Side-chain substitutions in a minibinder against a NadR/Ttd14 AAA domain

The starting design is a 63-residue minibinder that lies against a strand and the neighboring helices of its target, a NadR/Ttd14 AAA domain-containing protein from Flavobacteriaceae. All structures and binding outcomes here are computed from models of the complex, not measured.

Target sequence: MNPKKVVIAGGPGTGKTTIINKLKEREFLCYDEISRQITLQAREDGIEQLFLTEPLLFSEKLLEGRAKQFIDAENESESVVFLDRGLPDVIAYMDYIGDTYPKHFVETCESHNYDAIFILAPWQEIFYK

Starting binder: QVVIIALPPDKKYSVLVSEDPDQSAKVEKLKKEKEDGKLYATYRITMKFGGITITLEIKLEIN

Folding the sequences together gives this model.
Amino acid sequence: MNPKKVVIAGGPGTGKTTIINKLKEREFLCYDEISRQITLQAREDGIEQLFLTEPLLFSEKLLEGRAKQFIDAENESESVVFLDRGLPDVIAYMDYIGDTYPKHFVETCESHNYDAIFILAPWQEIFYK
Amino acid sequence: QVVIIALPPDKKYSVLVSEDPDQSAKVEKLKKEKEDGKLYATYRITMKFGGITITLEIKLEIN
């Protein structure tokens, strides 16, 4: 049986980290978000603020890494794998900043279908909606 | 069902909101307490997907 692939997404102050930590306490398999590793590697390669100066390159690396996480999750033996952010977050970010991106961004998102996506608002917005 | 997050207002790509009837989330605020001058809230989160139900209780600093 293929694992259920479940994305947990949300920005700072939404409780995402606390939720991920609770899932790990329950011994669910959780893949960590990868943006920090990408920015640290870019600094070693001479790009100090990749997400600010090269947002398309940053997003390409996120797209590649999150697609790999999806494939890796499909090969797991667990019944559920949680992912700390996923492919659609790449598109949402590029749309937010108003940058254009190649067609393969959408095509990659459309070819990798998660079983569930839970997007966390700031906790105050949860109670008002 | 998806718990909706505040998304950028001018997106060009649809947020992947599941239309699957067995996907949902519920958030219940259980209590609010003050600890060491900071405010905390305890929530119960119930997530349902693919016939699976997961319930978590989390404590968050609020303010």

The binder's first strand runs along target residues Ile117 to Leu120, with a backbone hydrogen bond from Val3 to target Ile119. Binder Phe49 sits among target Lys4, Val6, Val80, Phe82, Ala116 and Phe118, while binder Leu56, Ile58 and Leu60 cover the target's surface from Gly15 to Leu23. Each mutant is compared with the reference, the best design so far. Substitutions always refer to the binder.

If p.Gln1Leu is made, the binder is predicted to bind worse. Gln1 grazes target Ile117, whereas leucine finds no steady contact and the pose shifts. This end of the chain may suit a polar side chain better.

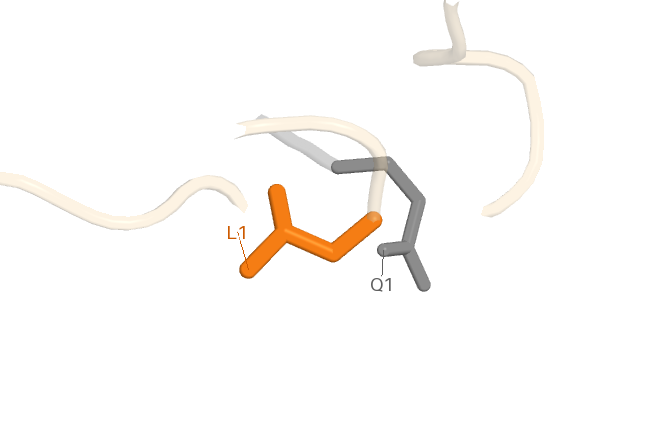
The p.Gln1Leu site, with the old side chain gray and the new one orange; target residues, blue in close-ups, are too distant to appear here. Here and below, any dashes link polar atoms that lie close in one sampled model; the text counts only contacts that most of the models share.

The p.Asp10Ser + p.Lys12Ser + p.Tyr43Ala + p.Phe49Leu mutant, built from the reference, is the weaker predicted binder. Leu49 keeps target Val6, Phe82 and Phe118 but loses Lys4, Val80 and Ala116. The pose shifts, and Ala43 meets target Trp123 and Phe127, while positions 10 and 12 remain without steady contacts. An underfilled pocket at position 49 is a plausible cause, though not an isolated one.

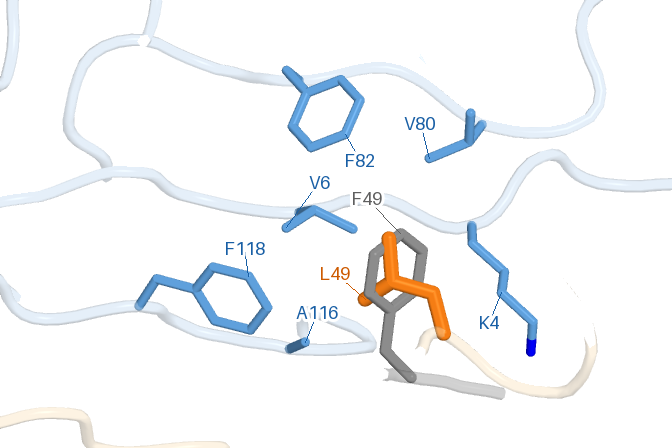
The p.Phe49Leu site with target Lys4, Val6, Val80, Phe82, Ala116 and Phe118.

The predicted outcome of p.Tyr13Phe + p.Tyr43Gln + p.Ile52Leu + p.Glu57Thr is a loss of binding. Phe13 now brushes target Pro88 and Gln43 reaches target Trp123, while positions 52 and 57 stay marginal. The pose moves and binder Val2 leaves target Ile117, so the new peripheral contacts may come at the first strand's expense.

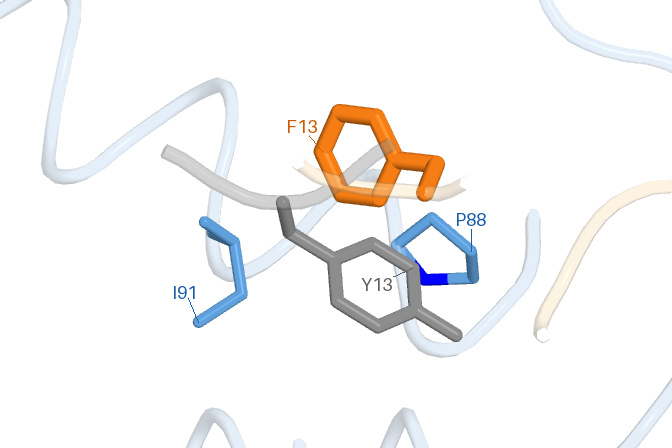
The p.Tyr13Phe site near target Pro88 and Ile91, with the old binder laid onto the new pose.

With p.Lys29Leu, the binder is expected to bind better. Neither lysine nor leucine at this third-strand position touches the target steadily, so the contacts do not explain the gain. This mutant becomes the reference.

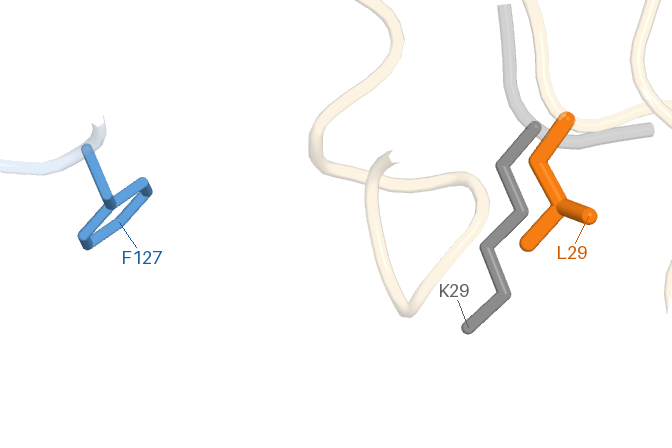
The p.Lys29Leu site with target Phe127.

Built from that reference, p.Gln1Asn + p.Ile4Thr + p.Gln23Val + p.Ile58Leu is the stronger predicted binder. Asn1 hydrogen-bonds to the backbone of target Tyr114 and pairs backbone to backbone with target Ile117, which Gln1 only grazed. Thr4 gives up isoleucine's packing on target Ile119 and Ile126, while Val23 and Leu58 preserve their predecessors' packing. Better anchoring of the strand's end may be responsible, but no substitution can be credited alone. All four are carried forward.

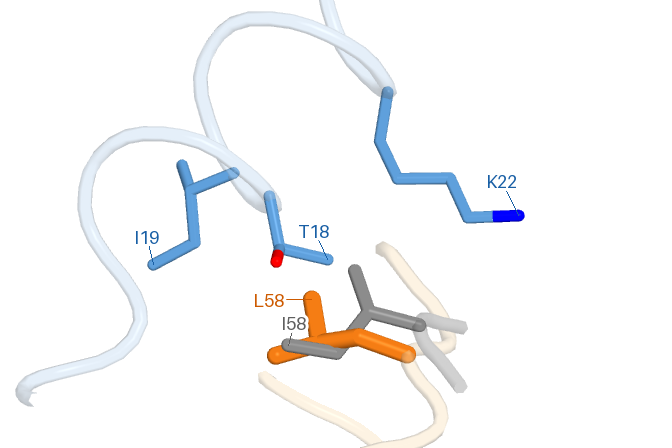
The p.Ile58Leu site with target Thr18, Ile19 and Lys22.

The computed result of p.Val3Arg is a large loss of binding. In the reference, Val3 forms backbone hydrogen bonds with target Ile117 and Ile119 and rests against Phe118. Arginine keeps none of this, the pose shifts, and binder Asn1 loses its hydrogen bonds too. A long, charged side chain probably cannot fit this nonpolar site with the strands still paired.

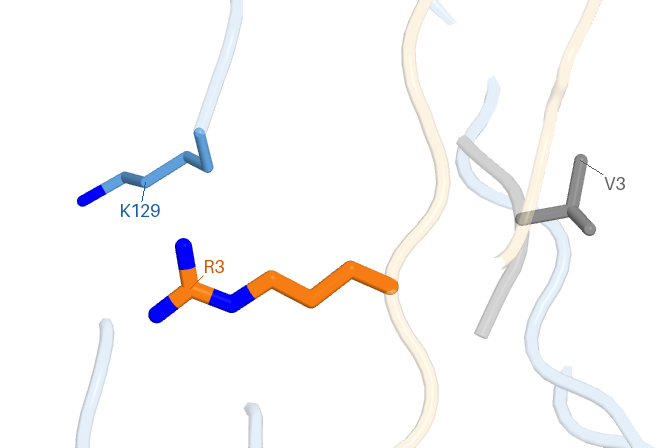
The p.Val3Arg site with target Lys129, the old binder laid onto the new pose.

If p.Ile5Asp is made, predicted binding is far worse. Ile5 lies against target Phe118 and Leu120 and pairs with the backbone of Ile119 and Ala121. Aspartate holds no steady contact, and as the pose shifts, binder Asn1 and Val2 come away from target Ile117. Burying a carboxylate is costly, and aspartate also favors strands poorly.

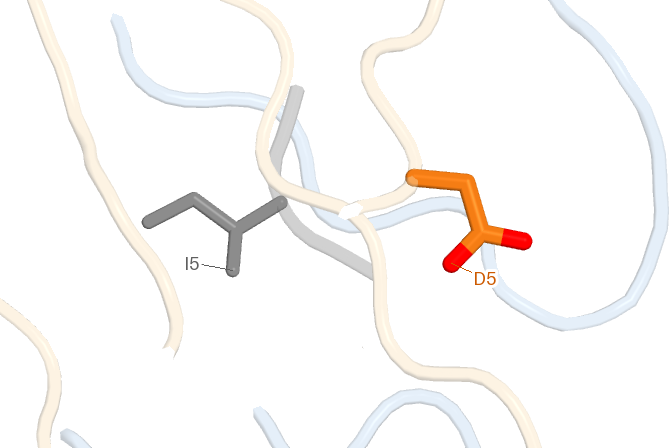
The p.Ile5Asp site, with the old binder laid onto the new pose and no target residue close enough to draw.

The p.Phe49Tyr + p.Thr55Asn + p.Leu56Arg + p.Glu57Ile mutant is predicted to be much weaker than the reference. No reliable pose emerges, so its contacts cannot be read. It adds a hydroxyl to the ring that occupied a largely nonpolar pocket, and a positive charge where Leu56 lay against target Lys22 and Leu23. Either could be disruptive, but the four changes cannot be separated.

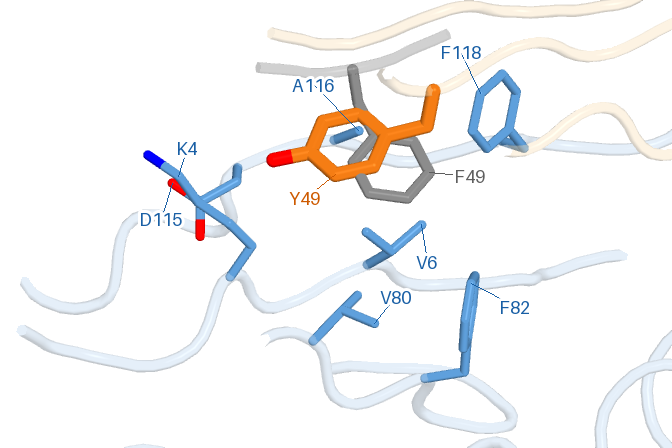
The p.Phe49Tyr site with target Lys4, Val6, Val80, Phe82, Asp115, Ala116 and Phe118.

The modeled outcome of p.Val2Ile + p.Pro8Gly + p.Thr55Met + p.Glu57Ala is a loss of binding. Ile2 still covers target Ile117 and Ile119, Met55 keeps the backbone hydrogen bond with target Arg26, and position 57 stays marginal. Gly8, however, only skims target Trp123, where proline packed, and binder Ile5 loses target Phe118. These losses may outweigh new packing by binder Thr4 and Ala6.

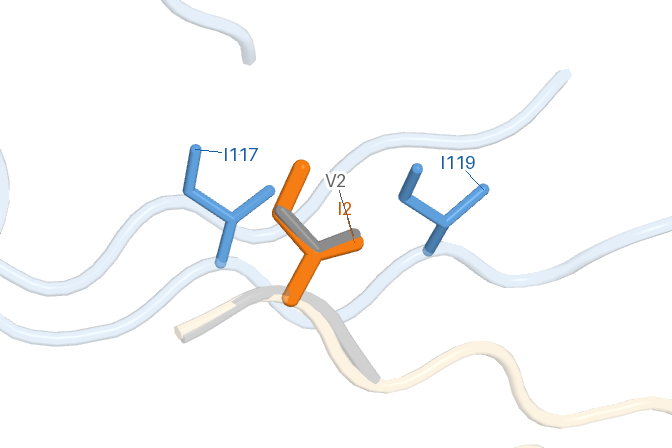
The p.Val2Ile site with target Ile117 and Ile119.

With p.Ile54Val, the binder is expected to bind about equally well. The shorter side chain keeps target Phe28 and loses Phe82, suggesting that this fifth-strand position has some latitude in size. The reference retains isoleucine.

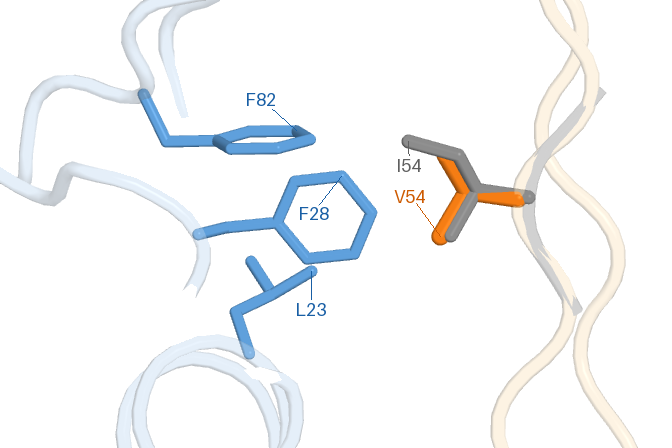
The p.Ile54Val site with target Leu23, Phe28 and Phe82.

Made from the reference, p.Gly50Glu is the weaker predicted binder. This loop glycine hardly touches target Lys4. Glutamate forms a salt bridge with that lysine but also approaches the like charge of target Asp115. Binder Phe49 loses its own contact with Lys4, and Pro8 leaves target Trp123. A salt bridge apparently need not repay the disturbance around it.

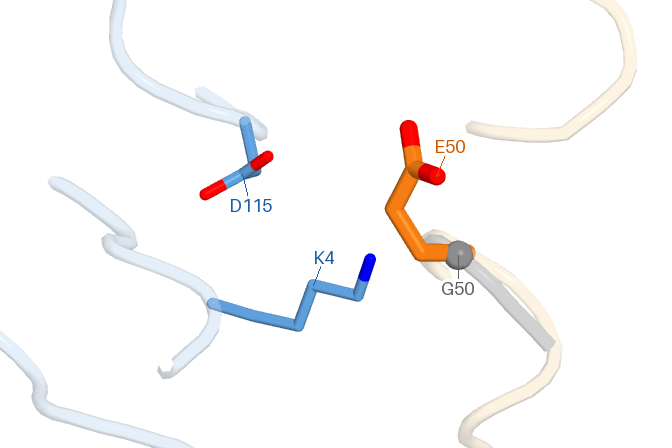
The p.Gly50Glu site with target Lys4 and Asp115.

The predicted outcome of p.Ile5Thr + p.Pro8His + p.Gly50Ala + p.Glu57Ser is a large loss of binding. Thr5 retains the backbone bond to target Ala121 but loses the one to Ile119, along with the packing on Phe118 and Leu120. His8 still meets target Trp123, and Ser57 stays marginal. Even uncharged Ala50 takes target Lys4 from Phe49, hinting at crowding. The loss at position 5 echoes p.Ile5Asp, although here it is not isolated.

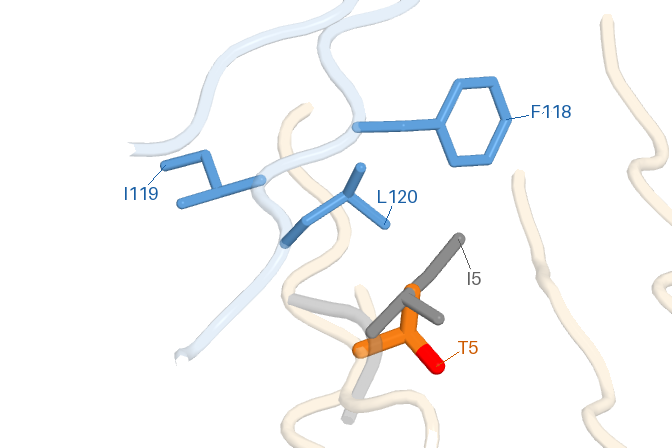
The p.Ile5Thr site with target Phe118, Ile119 and Leu120.

If p.Asn1Gln + p.Pro8Asn + p.Leu39Ile + p.Gly50Asp is made, the binder is predicted to bind far worse. Gln1 keeps the pairing with target Ile117 but loses the hydrogen bond to Tyr114. Asp50 behaves like glutamate, bridging to target Lys4, nearing Asp115 and costing Phe49 its lysine contact. Asn8 still rests on target Trp123, and position 39 has no steady contact either way. Positions 1 and 50 are the likeliest causes.

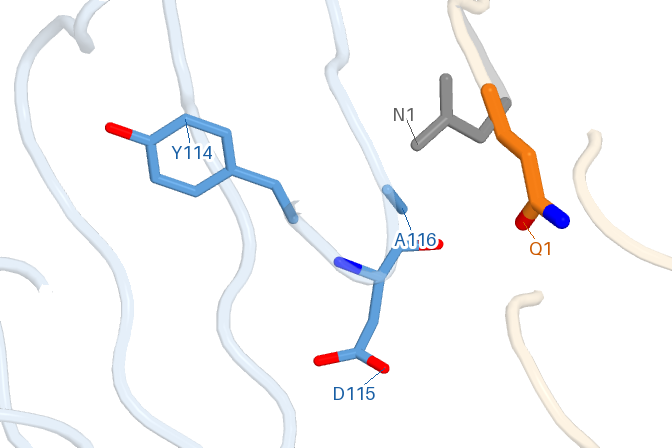
The p.Asn1Gln site with target Tyr114, Asp115 and Ala116.

The p.Pro8Asp mutant, built from the reference, is the stronger predicted binder. Aspartate lies against target Trp123 as proline did, and binder Leu7 gains packing on target Leu120. The loop may settle more closely with this residue. Glycine, histidine and asparagine were tried here only alongside other changes, so the role of charge remains unclear. This mutant becomes the reference.

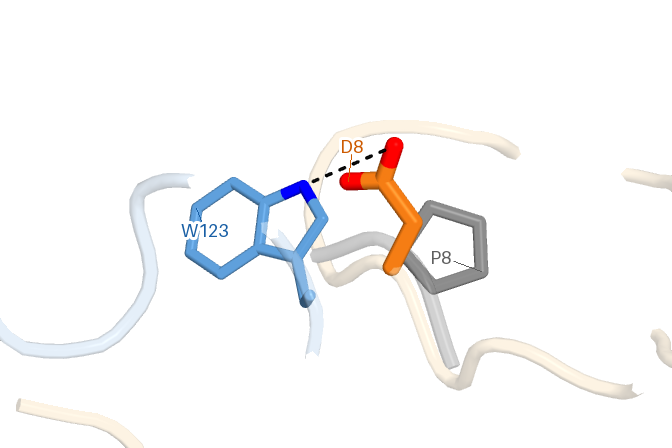
The p.Pro8Asp site with target Trp123.

The computed outcome of p.Ala6Pro is a loss of binding. Both residues only brush target Ala121, but binder Leu7 now loses target Leu120, and binder Ile45 loses target Ile19. Proline restricts the backbone, which may misplace the loop leaving the first strand.

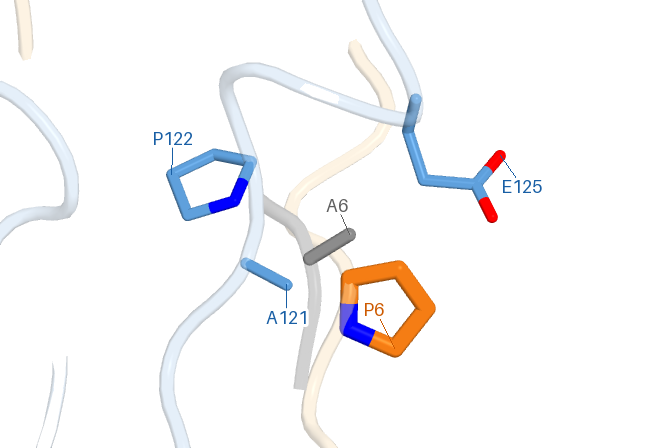
The p.Ala6Pro site with target Ala121, Pro122 and Glu125.

With p.Val3Met, the binder is expected to bind worse. Methionine preserves the backbone bonds to target Ile117 and Ile119 and the packing on Phe118, so no lost contact explains the result. Taken with p.Val3Arg, it suggests that compact, strand-favoring valine fits better than a long, flexible side chain.

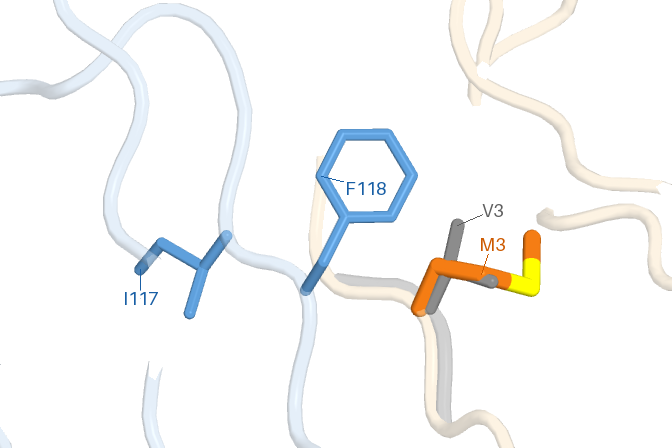
The p.Val3Met site with target Ile117 and Phe118.

The p.Lys48Val mutant is predicted to be neither stronger nor weaker than the reference. Either side chain at this fourth-strand position merely grazes target Phe118, so little seems to depend on it. Lysine stays.

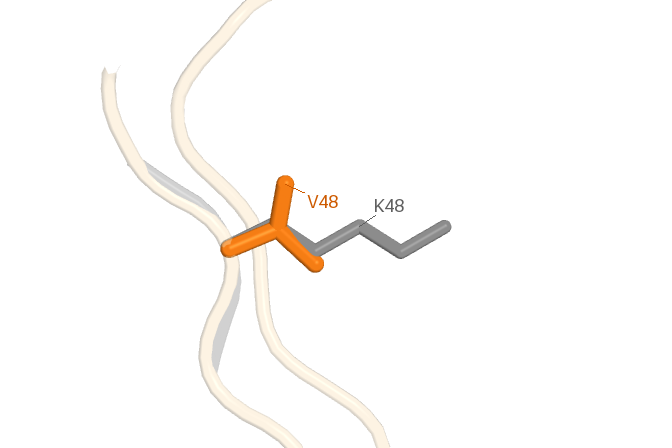
The p.Lys48Val site, with no target residue close enough to draw.

The modeled outcome of p.Asp10Asn is no real change in binding. Both loop residues only skim target Trp123, and the charge appears to matter little. Aspartate stays.

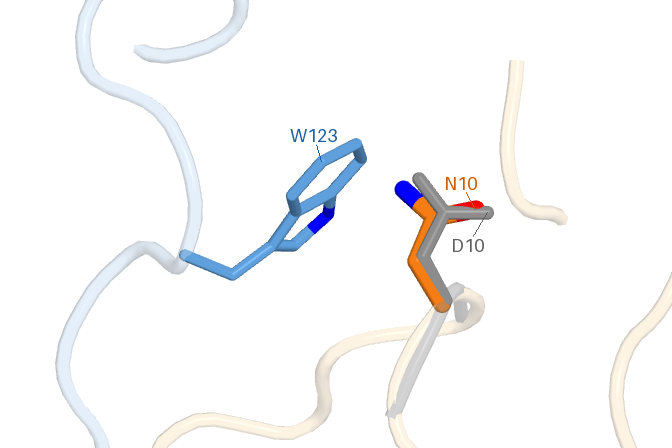
The p.Asp10Asn site with target Trp123.

The best design overall carries p.Gln1Asn + p.Ile4Thr + p.Pro8Asp + p.Gln23Val + p.Lys29Leu + p.Ile58Leu. It is predicted to bind far better than the starting design, with a confidently modeled interface.

Final binder: NVVTIALDPDKKYSVLVSEDPDVSAKVELLKKEKEDGKLYATYRITMKFGGITITLELKLEIN

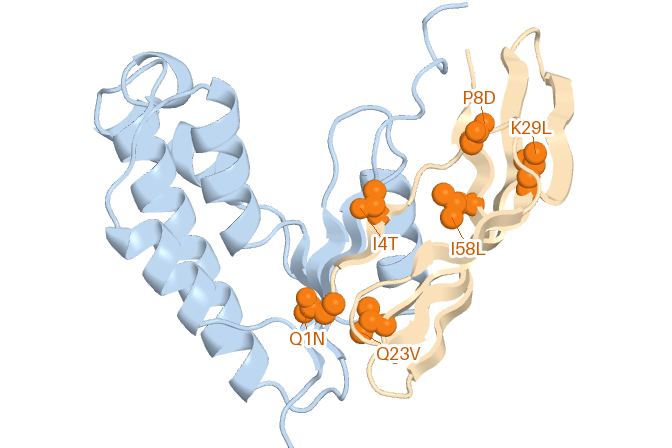
The final complex, with the target pale blue, the binder pale orange and side chains that differ from the start shown as orange spheres.

For this target, the predictions favor a binder strand paired with target Ile117 to Ala121. Compact valine suits position 3 and nonpolar isoleucine position 5, both against target Phe118. Asn1 appears to secure one end, while Leu7 and Asp8 meet target Leu120 and Trp123 at the other. Leu29 is also favored, for reasons the contacts do not reveal.

Across the rest of the interface, the models favor Phe49 in the pocket around target Val6, Phe82 and Phe118, glycine beside it at position 50, and aliphatic side chains at 54, 56, 58 and 60, although much of this evidence comes from combined substitutions or unchanged contacts. Positions 10, 48 and 54 tolerate the replacements tried. The predictions disfavor long side chains at position 3, polar ones at 5, proline at 6, and a salt bridge from position 50 that disturbs the packing of Phe49.